The target is a DUF1273 family protein.

Target sequence: MLKIAWTGHRPNKLGGYNWDSKKNKRIMGKINAVLTDIMRENNYFEDGVHFIFGGALGIDQMAYHVCRMLGIRHELRLKRNPIMEVAVPYKNQPNKWFNNVDVLRYNKQLEHADIVTYVDELEGYNRTNTPVGEHNAYKLQIRNEYMIDNCDLLIAVWDGSKGGTCNCVKYAKKLGKKIIVIDPSEI

Starting minibinder: RRRRDFSREELSRLFRRLFFRLLRRLRDYFREFFGDGDYSSSFIFMFLRAFFRDFIEYFREKYGLR

Structure prediction before any mutation:
């Protein structure tokens, strides 16, 4: 079963916090097109697929819904439903989010995911002095490392700039993982 | 009825039956995940357009061109 990890920008480098913005709709459309091509070229409709997402605002949530809807659209081709995993860096990740709609989307995503992995609880991934469930910025990168350690392919929605997405892509390159980049600045 | 071939009428009924079954699955997904949000018709149409294309392709592939 192919394992695909996702990474990408937060809303400020996309079309903002409104998924209905013209830019965000174009980004979701491009994600859908790239994913559809990958699935057809590799016959993953029959072999099955396992998607791994972060829980952050932006691409982590947008890609989740595109992948889930792809599974619904292709139900008649699929031998089994896609496995949807959300890799959460720490349990209290949304505690400081301002918008209740964003928190609601996060909670619904976790409730309906097939697997929710709390990465700071895992042996080998609890590498900070910060208690389990508590905020630490380094836990975000540790969550990225977990996703890459457990994937065959990374799809990154990334404009090439420095930051968390860049760090995730760098780690994937270090491990020799296959990487597909979708540049939102070109959409 | 021939043992192996669908008539044009049978294919039309099968097309509609499968199409609306999947459309209801998408509707249910939208209600579950987006029912509390305010989304424009163009947001919904983006996914409906993808669904229609994928279903047409599936149906042609499965039931063939002669």
């Amino acid at each position: 079963m192919l394992k695909i990890a996702w990474t990408g920008h937060r809303p400020n480098k996309l079309g903002g916090y409104n998924w209905d913005s013209k830019k965000n709709k174009r980004i979701m459309g491009k994600i859908n097109a790239v994913l559809t091509d990958i699935m057809r070229e590799n016959n993953y409709f029959e072999d099955g697929v396992h998607f791994i997402f972060g829980g952050a605002l932006g691409i982590d949530q947008m890609a989740y819904h595109v992948c889930r809807m792809l599974g619904i659209r292709h139900e008649l081709r699929l031998k089994r439903n896609p496995i949807m995993e959300v890799a959460v860096p720490y349990k209290n990740q949304p505690n400081k989010w301002f918008n209740n709609v964003d928190v609601l989307r996060y909670n619904k995503q976790l409730e309906h995911a097939d697997i929710v992995t709390y990465v700071d609880e895992l042996e080998g991934y609890n590498r900070t002095n910060t208690p389990v469930g508590e905020h630490n910025a380094y836990k975000l990168q540790i969550r990225n490392e977990y996703m890459i350690d457990n994937c065959d392919l990374l799809i990154a929605v990334w404009d090439g700039s420095k930051g968390g997405t860049c760090n995730c892509v760098k780690y994937a390159k270090k491990l020799g993982k296959k990487i597909i980049v979708i540049d939102p600045s070109e959409i | 009825r021939r043992r192996r071939d669908f008539s044009r009428e049978e294919l039309s009924r099968l097309f509609r039956r499968l199409f609306f079954r999947l459309l209801r699955r998408l509707r249910d997904y939208f209600r579950e995940f987006f029912g509390d949000g305010d989304y424009s018709s163009s947001f919904i149409f983006m996914f409906l357009r993808a669904f229609f294309r994928d279903f047409i392709e599936y149906f042609r592939e499965k039931y063939g061109l002669r």

Every structure and outcome described here was predicted by computation, and none was measured.

## Round 1: F33I

The substitution F33I, in the binder's first helix, was predicted to be harmful. F33 had rested against the target's H65, K108 and H112, whereas isoleucine reached only H65, and binder Y39 and F43 also lost contacts. A shorter, branched side chain probably could not span the patch as the ring did. The starting design remained the baseline.

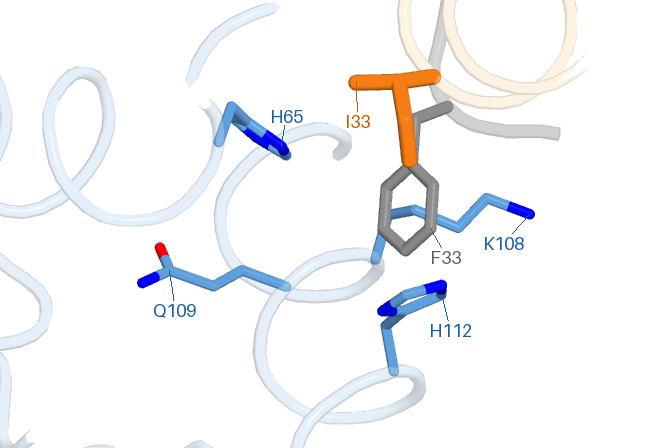
F33I near target H65, K108, Q109 and H112, with the old side chain gray, the new one orange and target residues blue. Dashes in these pictures mark polar contacts in a single prediction; only those that persist from model to model count as bonds in the text.

## Round 2: L26F and S40F

With L26F in helix 1 and S40F in the loop, predicted affinity fell. F26 kept leucine's contacts with target M69 and I72 and added R73, but F40 gave up serine's hydrogen bonds to target D20. Losing that polar attachment may have outweighed the extra packing, although either substitution could have been responsible.

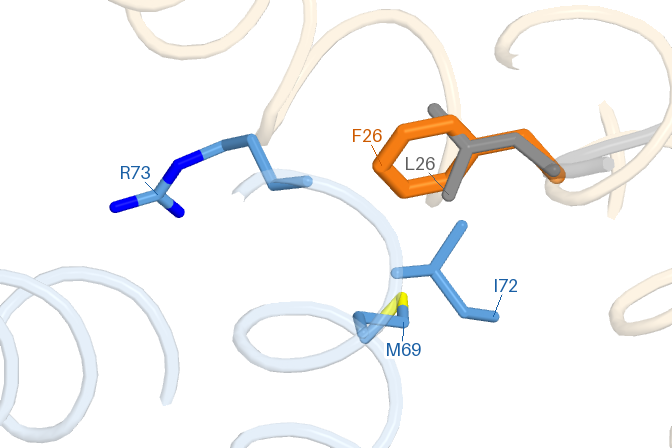
L26F beside target M69, I72 and R73.

## Round 3: F33S, F34S and M46Q

The modelled interface deteriorated sharply with F33S in helix 1, F34S in the loop and M46Q in helix 2. S33 only grazed target K108, and S34 let go of target W19 and H65. Q46 stayed against target K25 and added a hydrogen bond to its backbone. Stripping away two neighbouring rings, and the surface they covered, seems the likeliest cause.

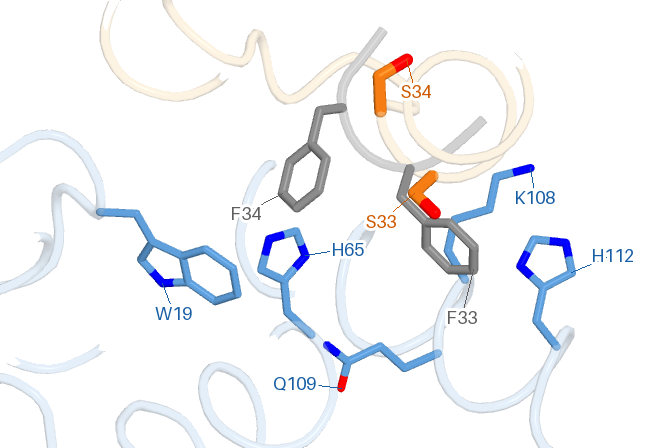
F33S and F34S with target W19, H65, K108, Q109 and H112.

## Round 4: L18E and F43M

Pairing L18E in helix 1 with F43M in helix 2 left predicted affinity about the same, and neither was kept. E18 retained little of leucine's contact with target L76. M43 lost target K25 but still covered W19, D20 and M28, suggesting that a flexible hydrophobic chain could stand in for the ring.

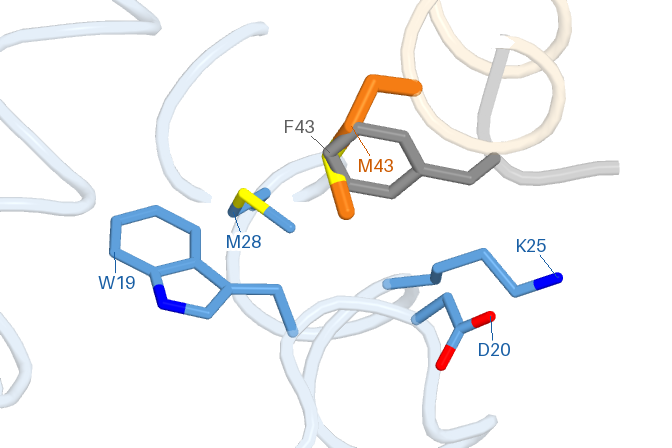
F43M among target W19, D20, K25 and M28.

## Round 5: L22F, A50S and D54G

A design carrying L22F in helix 1 with A50S and D54G in helix 2 was predicted to bind far worse. F22 still met target E75 and L76, and S50 made hydrogen bonds to target N32 and R73. Glycine, however, removed D54's salt bridge to target R73 and its hydrogen bond to H74. That loss and glycine's tendency to loosen helices are plausible causes, though D54G was never tried alone.

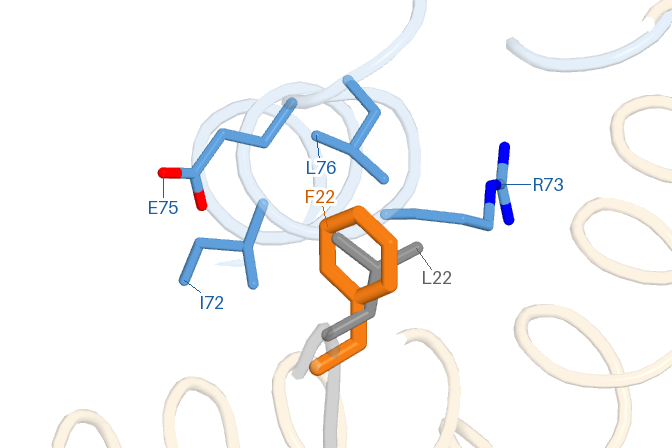
L22F next to target I72, R73, E75 and L76.

## Round 6: F51P

The predicted effect of F51P, in helix 2, was negative. Proline still touched target R73, but binder L22 shifted from target E75 and L76 to I72 and R73. Proline lacks the amide hydrogen a helix needs, so it may have disturbed how the two helices sat together.

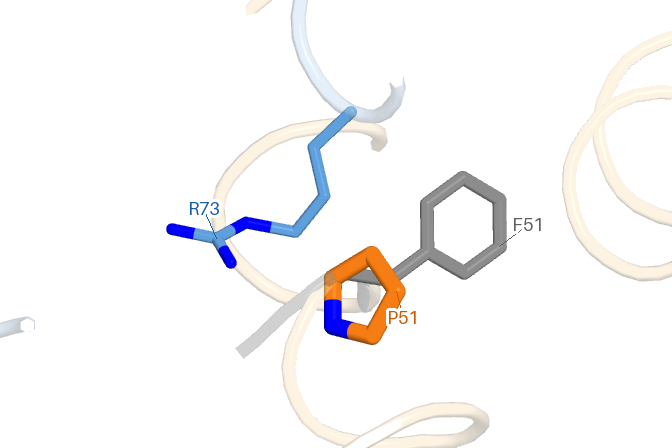
F51P beside target R73.

## Round 7: L22E and E32K

Two helix 1 substitutions, L22E and E32K, together lowered predicted affinity. E22 still touched target L76 but brought a negative charge close to target E75, where leucine had packed. K32 lay against target H112, which the glutamate had only brushed. Repulsion at position 22 is a reasonable explanation, although the charge reversal at 32 may have contributed.

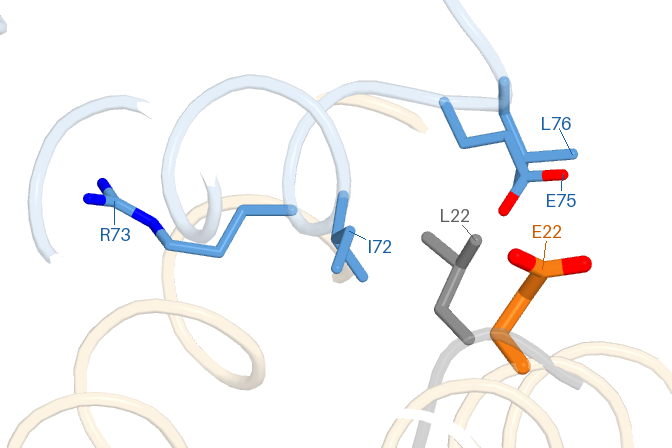
L22E with target I72, R73, E75 and L76.

## Round 8: F34N

On its own, the loop substitution F34N made the modelled interface deteriorate. Phenylalanine had lain against target W19 and H65, while asparagine found no lasting partner. Those two aromatic target residues appear to suit a ring better than a small polar amide, in keeping with round 3.

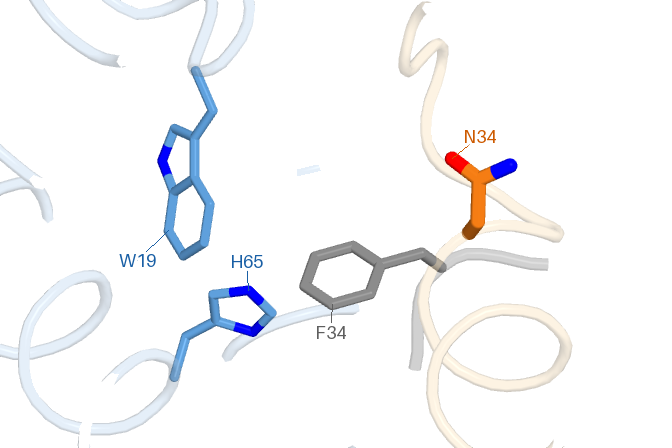
F34N near target W19 and H65.

## Round 9: E57Y

E57Y, in helix 2, was predicted to be harmless but no real help, so the baseline stood. The salt bridge to target R40 disappeared, and tyrosine only skimmed target R77. That ion pair presumably contributed little, as is common when water competes for the charges.

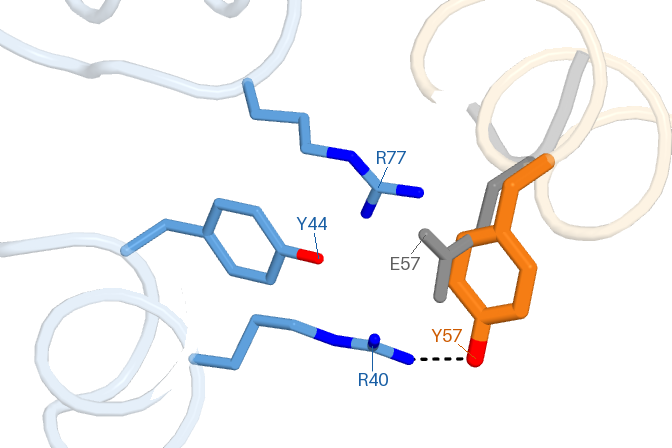
E57Y with target R40, Y44 and R77.

## Round 10: F43A

Predicted affinity fell steeply with F43A in helix 2. Of the target residues that phenylalanine had covered, W19, D20, K25 and M28, alanine kept only K25. Since methionine had been tolerated here, the position seems to need enough hydrophobic bulk to reach W19 and M28.

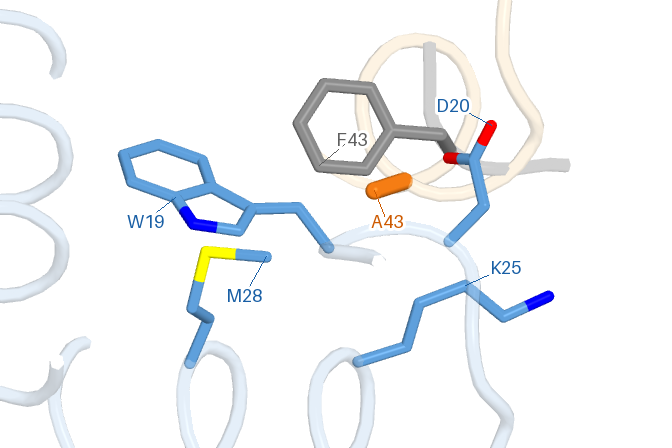
F43A among target W19, D20, K25 and M28.

## Round 11: R25M, Y29F and F55M

Combining R25M and Y29F in helix 1 with F55M in helix 2 had a strongly negative predicted effect. The binder could no longer be placed reliably, so there were no new contacts to interpret. In the baseline, R25 had formed a salt bridge with target E75, Y29 had hydrogen-bonded to target H65, and F55 had scarcely reached target L76. Removing both the charge and the hydroxyl may have left helix 1 poorly positioned.

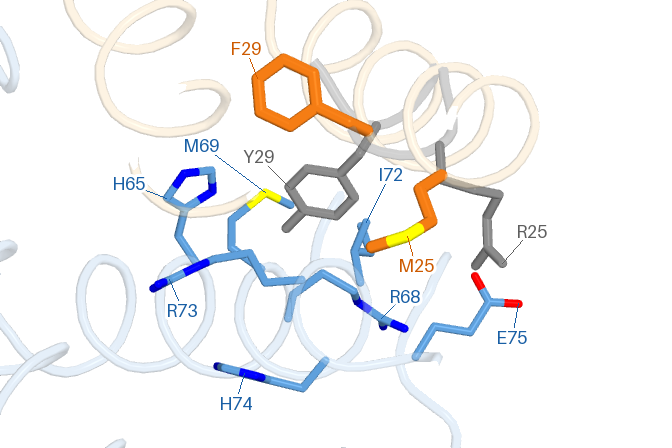
Y29F and R25M with target H65, R68, M69, I72, R73, H74 and E75.

## Round 12: F51L

With F51L in helix 2, the design was predicted to bind better and became the baseline. Leucine touched target R73 just as phenylalanine had, so the local contact does not explain the gain. Elsewhere, binder Y29 gained packing against target H65, and binder F55 against target L76. Perhaps leucine, smaller than phenylalanine and far more at home in a helix than proline, let the binder settle more closely.

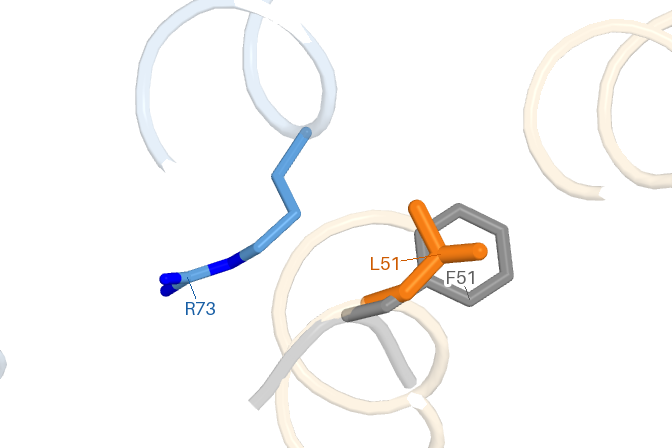
F51L beside target R73.

## Round 13: S42G, F43L and F47D

The modelled interface improved with S42G, F43L and F47D in helix 2, and all three were carried forward. Position 42 exchanged a hydrogen bond to target K25 for a backbone one to D20. L43 kept the packing against target W19 and M28, and its backbone also bonded to D20. D47 stayed against target M69 and added a hydrogen bond to H65, while binder E32 gained a salt bridge to target K108. The new polar contacts may explain the gain, but no single substitution can be credited.

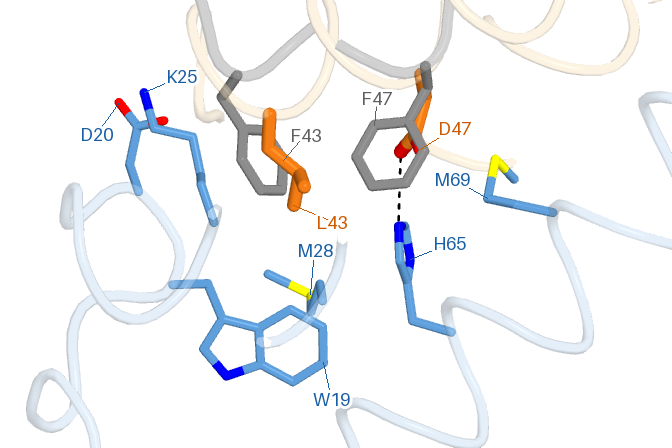
F43L and F47D with target W19, D20, K25, M28, H65 and M69.

## Round 14: F30M and Y58W

F30M in helix 1 and Y58W in helix 2 were together predicted to be very harmful. M30 lost the ring's contact with target H65 and found no steady replacement, whereas W58 met target L76 and R77 as tyrosine had. This points tentatively to position 30, although the bulkier tryptophan could also have carried a cost.

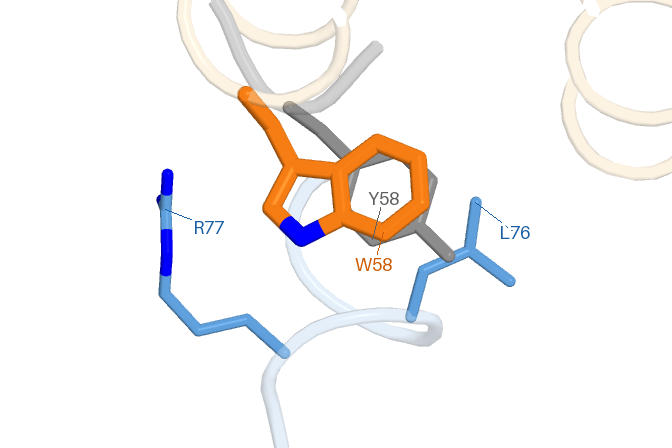
Y58W next to target L76 and R77.

## Round 15: S41T and A50L

Predicted affinity rose with S41T and A50L in helix 2, and both joined the baseline. T41 lightly touched target D20, where serine had made no lasting contact, and L50 lay against target R73 as alanine had. Binder F33 gained target R68, while binder S40 lost a hydrogen bond to D20. Leucine may cover more of R73's aliphatic stem, but the two substitutions were not separated.

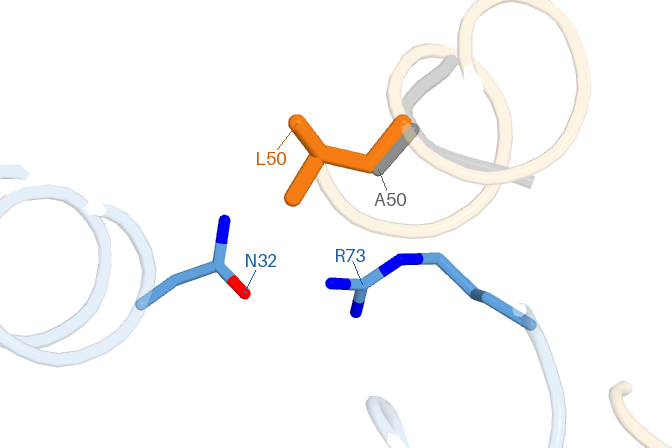
A50L near target N32 and R73.

## Round 16: L26M

L26M, in helix 1, made no appreciable difference to predicted binding and was not retained. Methionine rested on target M69 just as leucine had, suggesting that either medium-sized hydrophobic side chain served.

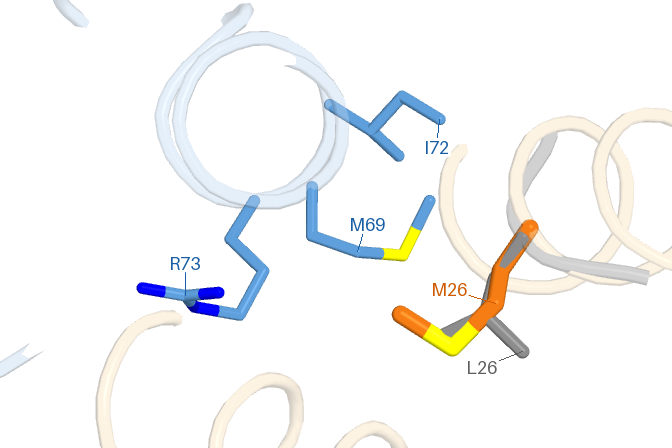
L26M beside target M69, I72 and R73.

## The final design and the target's preferences

The best design came from round 15. It carried S41T, S42G, F43L, F47D, A50L and F51L, had a confidently modelled interface, and was predicted to bind far better than the start.

Final sequence: RRRRDFSREELSRLFRRLFFRLLRRLRDYFREFFGDGDYSTGLIFMDLRLLFRDFIEYFREKYGLR

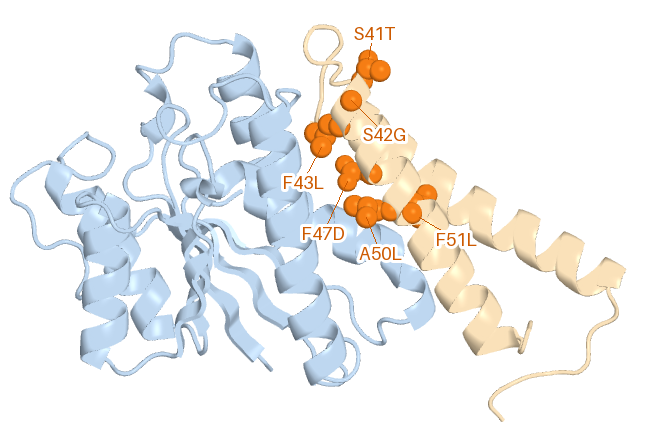
The whole final complex, with the target pale blue, the binder pale orange and side chains that differ from the start as orange spheres.

The predictions favor aromatic residues at binder positions 33 and 34, facing the target surface around W19, H65, K108 and H112, and probably at 30 too. Position 43 needs a substantial hydrophobic side chain against target W19 and M28, but not necessarily a ring. Leucine is favored at 51, beside target R73, while leucine or methionine suits 26. Binder T41, G42, D47 and L50 were favored only in combinations.

On the less direct evidence of grouped substitutions, the predictions also favor keeping binder R25 paired with target E75, Y29 with target H65, and D54 with target R73 and H74. Binder L18 and E57 appear more dispensable. The models argue against small or polar replacements at 33 and 34, alanine at 43, proline within helix 2 and, more tentatively, glycine at 54 or an acidic residue at 22 beside target E75.